Biochemist: The target is the cell division protein ZapB from Pseudomonas.

Target sequence: MFRQSQSLWGEEKSRASKIKALRAFFPGKPGGFSLSYAPFETAREIKKMLETSLNQLEQLVSELVQQKQELLAANAQLNTELARAKDENESLQLSLMEQEEKQGATAARIQALVERVSAGPVSA

Starting minibinder sequence: SLGPNGLTFPEQVREIRRKVRAALRTRYRSLRSIRAIQAIVEMLLRALRGRTGEEGREDRMAMIAELERIKAELAGDEAHVQEIIRRLEALL

This is the structural model for those sequences.
Amino acid sequence: MFRQSQSLWGEEKSRASKIKALRAFFPGKPGGFSLSYAPFETAREIKKMLETSLNQLEQLVSELVQQKQELLAANAQLNTELARAKDENESLQLSLMEQEEKQGATAARIQALVERVSAGPVSA
Amino acid sequence: SLGPNGLTFPEQVREIRRKVRAALRTRYRSLRSIRAIQAIVEMLLRALRGRTGEEGREDRMAMIAELERIKAELAGDEAHVQEIIRRLEALL
């Protein structure tokens, strides 16, 4: 009688039903009293709802793990692509100084030719 | 999460794109300069080839030969810069 009050027990058919539901939820030694039909059906419904909820949670966790793995893979791929883009841009920048030097040399050659054409009786 | 230089991934993408666009502007400018020089070379070649006198003919022929070499070099430079532009545009 761990509920321990005669006034509680005196009108607690509903309380005995709640105790039976709790004992069914935490499987252990059953109470020594027979319970009414309604309390037994309630305990079964609570257990069924918990099993359904646990299955749904298990499915959600599985989906979240899958999504995490997909995001990690996508992140790794994007970091690889970014590193490749950075390396390509740096490689193309190394050729710029050579191009500028070549253009300067070409412009000087052309300027010398222009001056020869413009200056001269030799050209005329 | 943060990358090796303390930037988020979106910030790193924006920074690389900014550098690529800056590089493209420099290369477009180079391409315009090459084409301007090509136009001057063509004008000089027309002027020199239009002269037919014997005086200074060897010098005129030497200048034409040098301009033809420069013309070939500029065509190669133009193709090279166009390829660099194409590769930079692919990074955007």

Structural biologist: All structures and effects here come from comparing computed predictions, and none is measured.

Biochemist: Round one is I16→L in the binder. What does it do?

Structural biologist: I16, in the first helix, rests against target L82 and K86. With leucine, predicted binding is improved, and this variant becomes the template, the design on which further replacements are made. L16 meets target A85, K86 and N89, while binder Q12 gains a hydrogen bond to K86. Leucine branches farther from the backbone, which may suit both the helix and this patch.

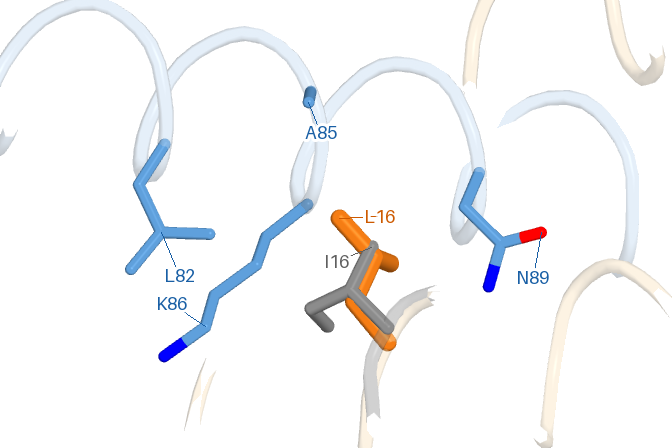
I16→L with target L82, A85, K86 and N89, showing the old side chain in gray, the new in orange and target residues in blue. Throughout, dashed lines are the polar contacts of just the one model drawn; the discussion ignores those that don't recur across predictions.

Biochemist: What about L16→W + R27→N?

Structural biologist: L16 holds that patch, while R27, farther along the helix, lies against target L96 and hydrogen-bonds to S95, Q99 and the L92 backbone. Predicted binding is unchanged, so the template stays. W16 covers target L82, A85 and K86, and N27 only grazes L96. Both may be tolerated, or their effects may cancel.

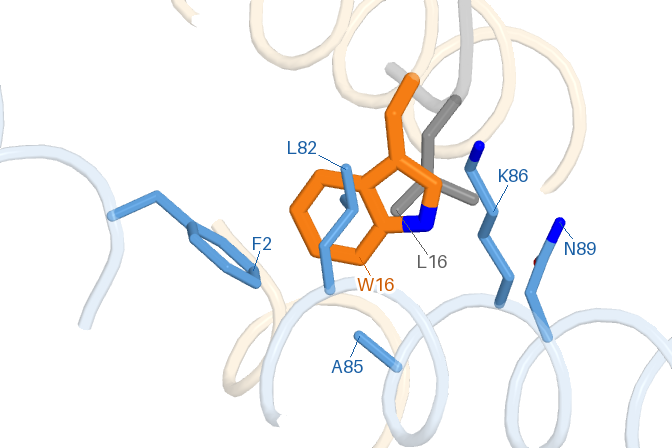
L16→W with target F2, L82, A85, K86 and N89.

Biochemist: How does I34→T + I70→P fare?

Structural biologist: I34 brushes target Q103, and I70, in the second helix, leans on target R109 and I110. The pair is predicted to destabilize the complex and is dropped. T34 hydrogen-bonds to Q103, while P70 keeps only I110. Proline probably disturbs the helix, although this round cannot separate the replacements.

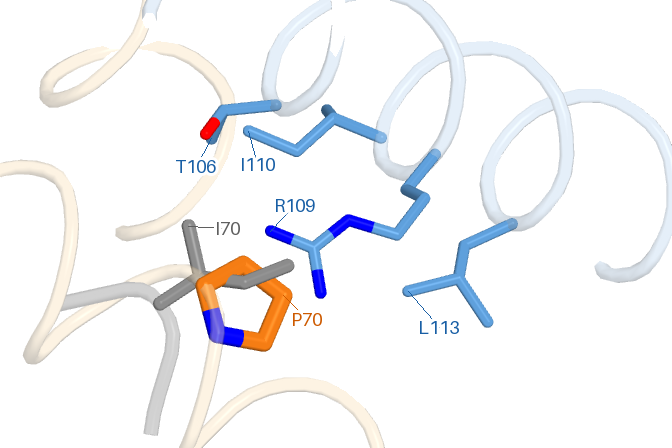
I70→P with target T106, R109, I110 and L113.

Biochemist: And L16→N?

Structural biologist: The leucine sits against target A85, K86 and N89. Predicted binding is reduced with asparagine, so L16 stays. N16 touches target L82 instead, and a small polar side chain likely covers this patch less well than a hydrophobic one.

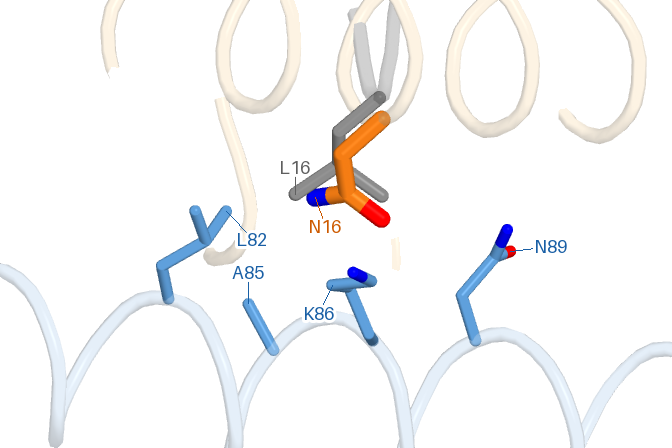
L16→N with target L82, A85, K86 and N89.

Biochemist: What happens with R51→L + D59→K?

Structural biologist: R51, in the binder's loop, has no stable partner in this template, and D59, in the second helix, just reaches target R116. Together they are predicted to destabilize the complex when replaced. Neither new residue holds a contact, and binder E66 loses its salt bridge to target R109. Lysine near R116 may be repelled, but the cause is not isolated.

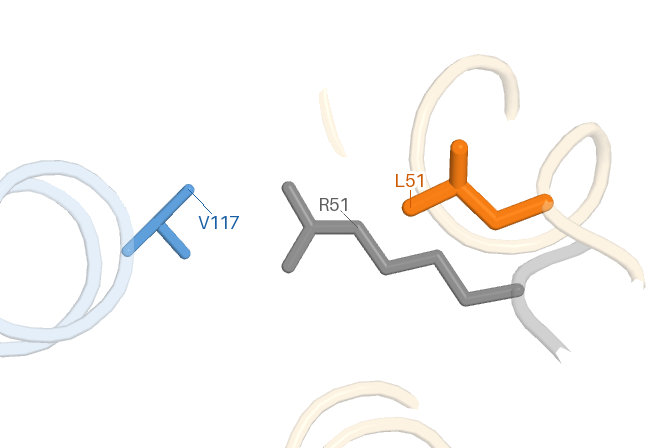
R51→L with target V117.

Biochemist: What does F9→E + S33→Y do?

Structural biologist: In the first helix, F9 nestles against target L78, N79 and L82, and S33 skims Q103. Predicted binding is reduced. E9 makes only a hydrogen bond to N79, while Y33 lies against Q103. Losing the aromatic cover over the target's leucines is a plausible cause, though the tyrosine may contribute.

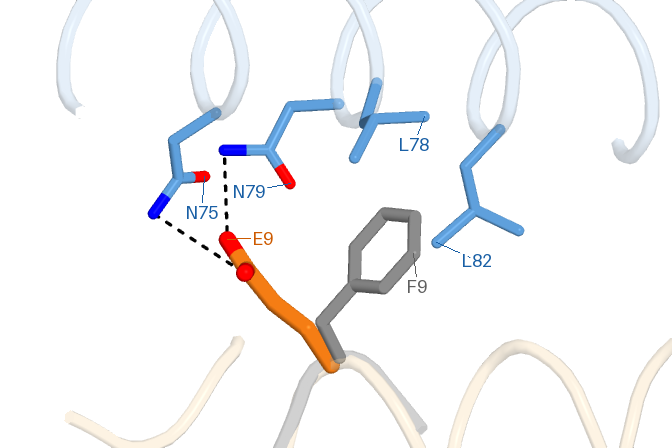
F9→E with target N75, L78, N79 and L82.

Biochemist: How about I37→M?

Structural biologist: I37, also in the first helix, makes only glancing contact with target T106 and I110. Methionine is predicted to stabilize the complex and enters the template. It lies across target Q103, T106, A107 and I110, while binder I40 gains contact with I110 and binder L44 with target L113. The longer, flexible chain seems to fill space that isoleucine leaves open.

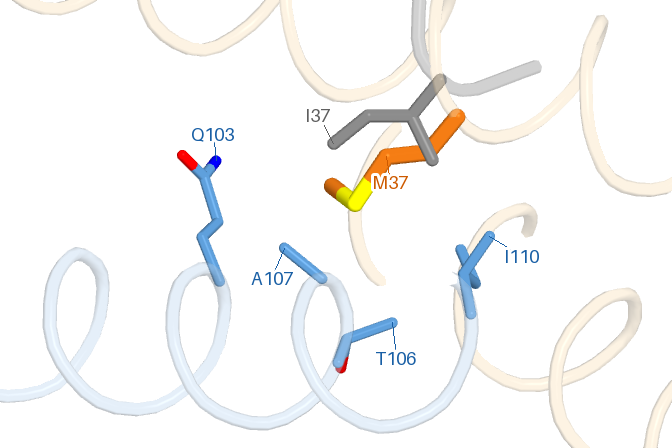
I37→M with target Q103, T106, A107 and I110.

Biochemist: What comes of R17→L?

Structural biologist: R17, in the first helix, only brushes F2 in a target loop. Predicted binding is unchanged, and arginine stays. L17 finds no lasting partner, suggesting that this position contributes little.

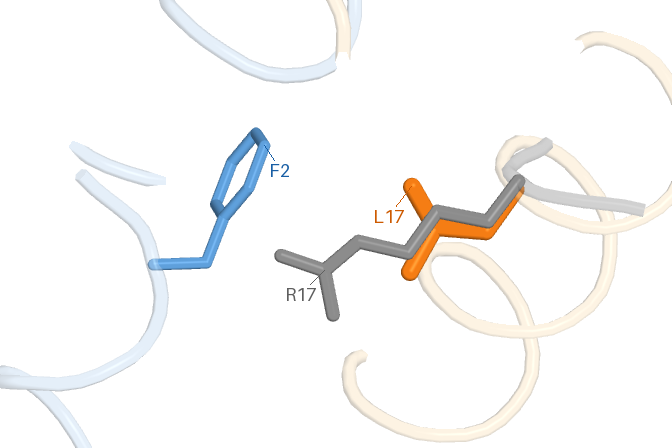
R17→L with target F2.

Biochemist: And V13→Y + D77→E?

Structural biologist: V13, in the first helix, touches target F2, while D77, in the second, lies against target K102 and forms a salt bridge with it. The pair leaves predicted binding about the same. Y13 grazes target L82, and E77 preserves the K102 contacts, as expected of another acidic side chain.

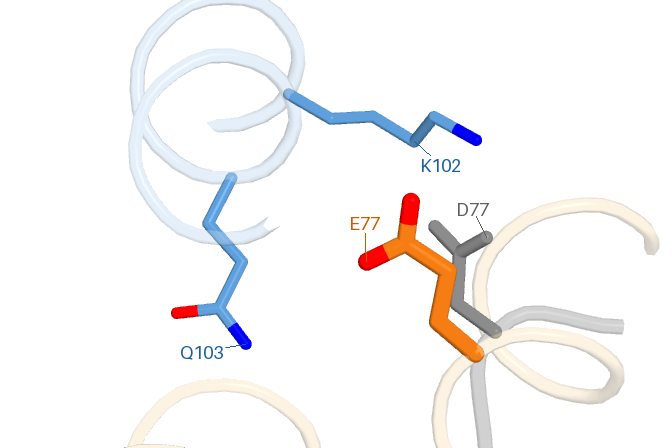
D77→E with target K102 and Q103.

Biochemist: What about D77→A alone?

Structural biologist: The template's aspartate pairs with target K102. With alanine, predicted binding is unchanged. A77 has no persistent contact, so this salt bridge appears dispensable, perhaps because water solvates the separate charges about as well.

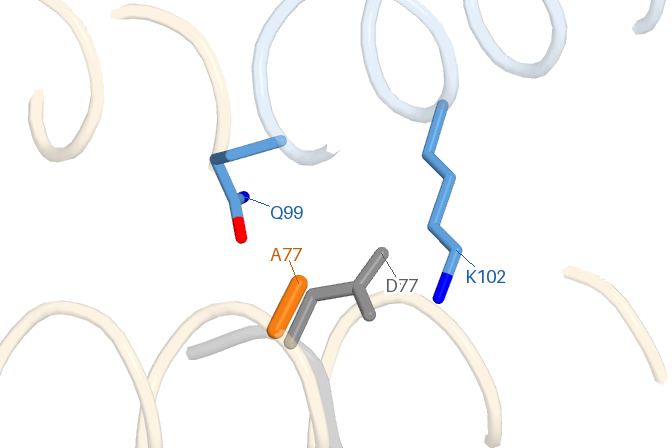
D77→A with target Q99 and K102.

Biochemist: And combined, as R27→K + D77→A?

Structural biologist: R27 touches target L96 and hydrogen-bonds to Q99 and the L92 backbone, while D77 pairs with K102. Again predicted binding holds level, and the template stays. K27 keeps L96 and forms a salt bridge with target E100, A77 skims Q99, and binder S30 shifts its hydrogen bond from target Q99 to Q103. These polar contacts seem interchangeable at little cost.

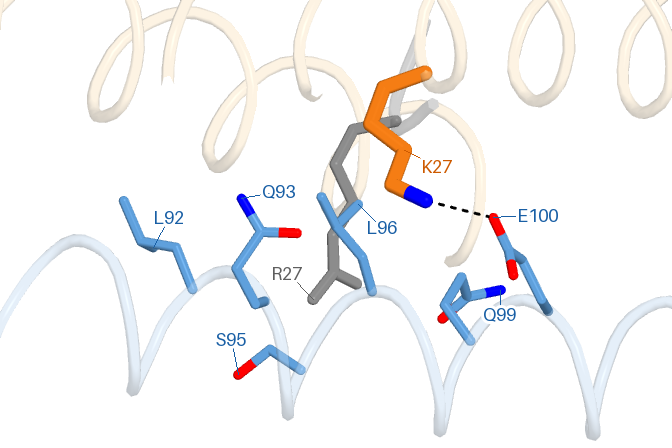
R27→K with target L92, Q93, S95, L96, Q99 and E100.

Biochemist: How does E66→W turn out?

Structural biologist: E66, in the second helix, forms a salt bridge with target R109. Tryptophan is predicted to destabilize the complex. It rests on target R109 and L113, but binder L44 loses L113 and binder R51 loses a hydrogen bond to the backbone of target V117. The missing charge, the added bulk or both may be responsible.

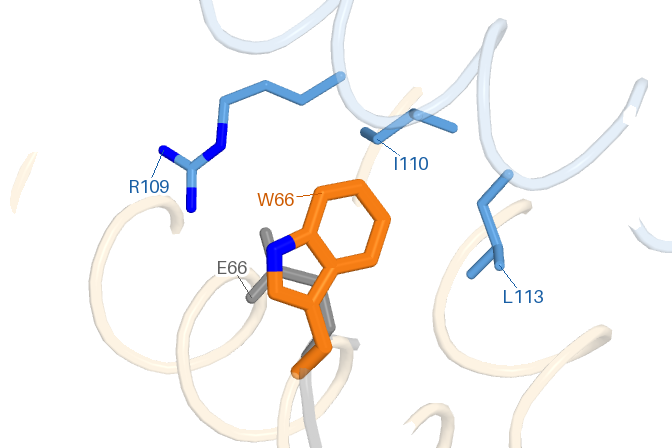
E66→W with target R109, I110 and L113.

Biochemist: What is the effect of R51→E + L67→I?

Structural biologist: R51 has that bond to target V117, and L67, in the second helix, contacts target L113. Predicted binding is unchanged. E51 makes no stable contact, I67 keeps L113, and binder M37 loses target Q103. The loop's hydrogen bond looks optional, and either aliphatic residue seems to serve at 67.

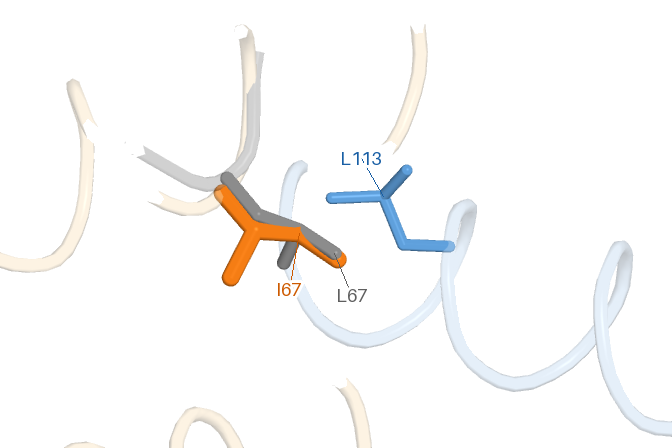
L67→I with target L113.

Biochemist: What does A23→I do?

Structural biologist: A23, in the first helix, scarcely reaches target N89 and Q93. Isoleucine is predicted neither to stabilize nor to destabilize the complex, so it is not kept. I23 settles against Q93, but a hydrophobic group may gain little beside these polar residues.

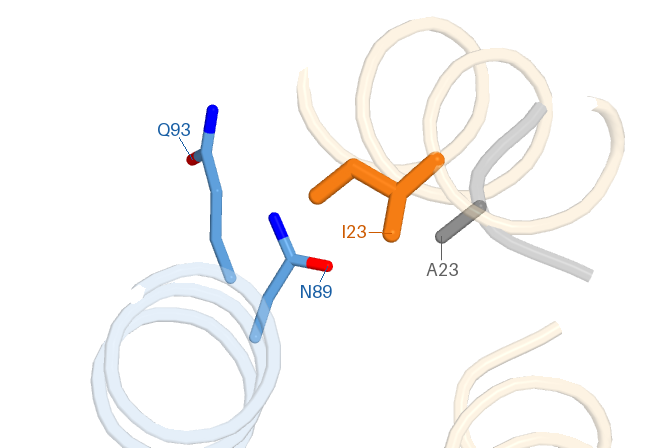
A23→I with target N89 and Q93.

Biochemist: And R17→Y + R51→A?

Structural biologist: R17 grazes target F2, and R51 bonds to the backbone of target V117. Predicted binding stays about the same. Y17 has no regular partner and A51 touches target V122, again suggesting that neither arginine is essential.

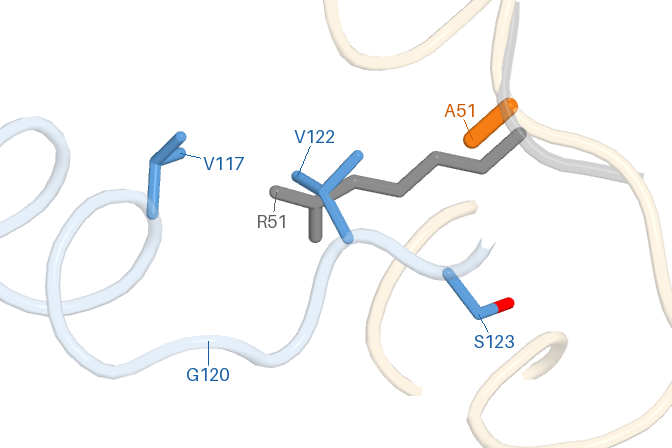
R51→A with target V117, G120, V122 and S123.

Biochemist: How about A23→N + R27→A?

Structural biologist: A23 lightly touches target N89 and Q93, while R27 contacts L96 and bonds to Q99 and the L92 backbone. Predicted binding is improved, and both replacements join the template. N23 hydrogen-bonds to N89 and lies against Q93 and L96, and A27 retains L96. Binder S30 switches from target Q99 to Q103, and binder D77 picks up Q99. Asparagine may suit this amide-rich patch while alanine makes room, but neither is tested alone.

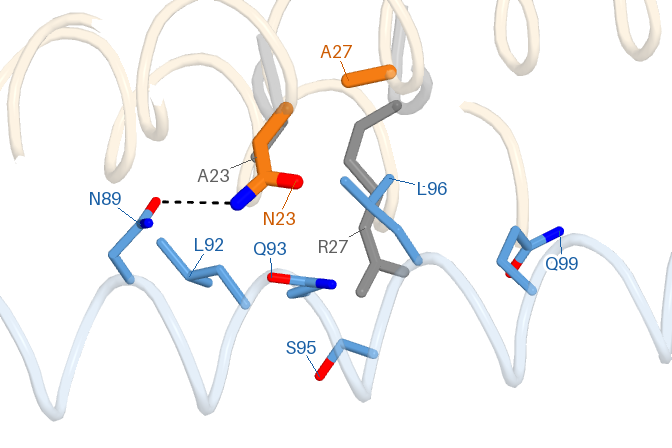
A23→N + R27→A with target N89, L92, Q93, S95, L96 and Q99.

Biochemist: What happens with I70→E?

Structural biologist: I70 leans on target R109 and I110. Predicted binding is unchanged, so isoleucine stays. E70 takes over the R109 salt bridge from binder E66, and binder E73 gains one with target K102. New charge pairs may offset the lost packing. This tolerance also fits the idea that proline's difficulty here lies in the backbone.

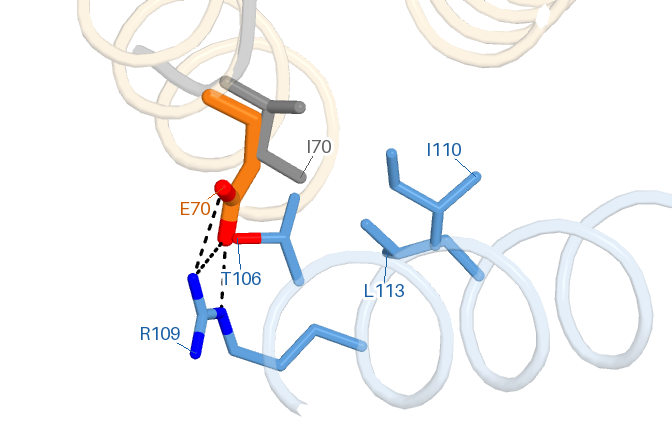
I70→E with target T106, R109, I110 and L113.

Biochemist: Which design ranks best overall?

Structural biologist: The one carrying I16→L + A23→N + R27→A + I37→M. Its predicted binding is greatly improved over the start, and its interface is modelled with confidence.

Its sequence: SLGPNGLTFPEQVRELRRKVRANLRTAYRSLRSIRAMQAIVEMLLRALRGRTGEEGREDRMAMIAELERIKAELAGDEAHVQEIIRRLEALL

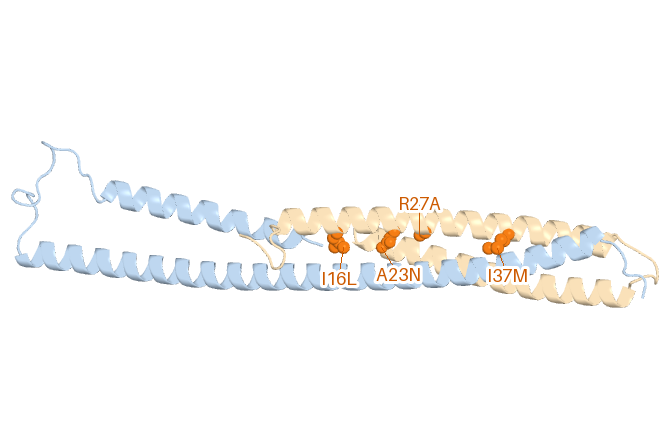
The whole final complex, with the target in pale blue, the binder in pale orange and side chains that differ from the start as orange spheres.

Biochemist: So what does this target want from a binder?

Structural biologist: The predictions favor two helices laying hydrophobic side chains along the target's helical surface. Binder F9 covers target L78 and L82, L16 sits by A85 and K86, and M37 spans Q103 to I110. Leucine is favored over isoleucine or asparagine at 16, and methionine over isoleucine at 37. Binder V41, L44, M63, I84, L88 and L91 extend the packing, though no round varies them.

Around target N89, Q93 and L96, the favored combination is asparagine at binder position 23 with alanine at 27. Target R109 appears to prefer acidic partners, supplied by binder E66 and E73. Binder positions 17, 51 and 77 look permissive.

The predictions disfavor asparagine at 16 and tryptophan at 66. With less certainty, since each comes paired with another replacement, they also argue against glutamate at 9, lysine at 59 near target R116, and proline within the second helix.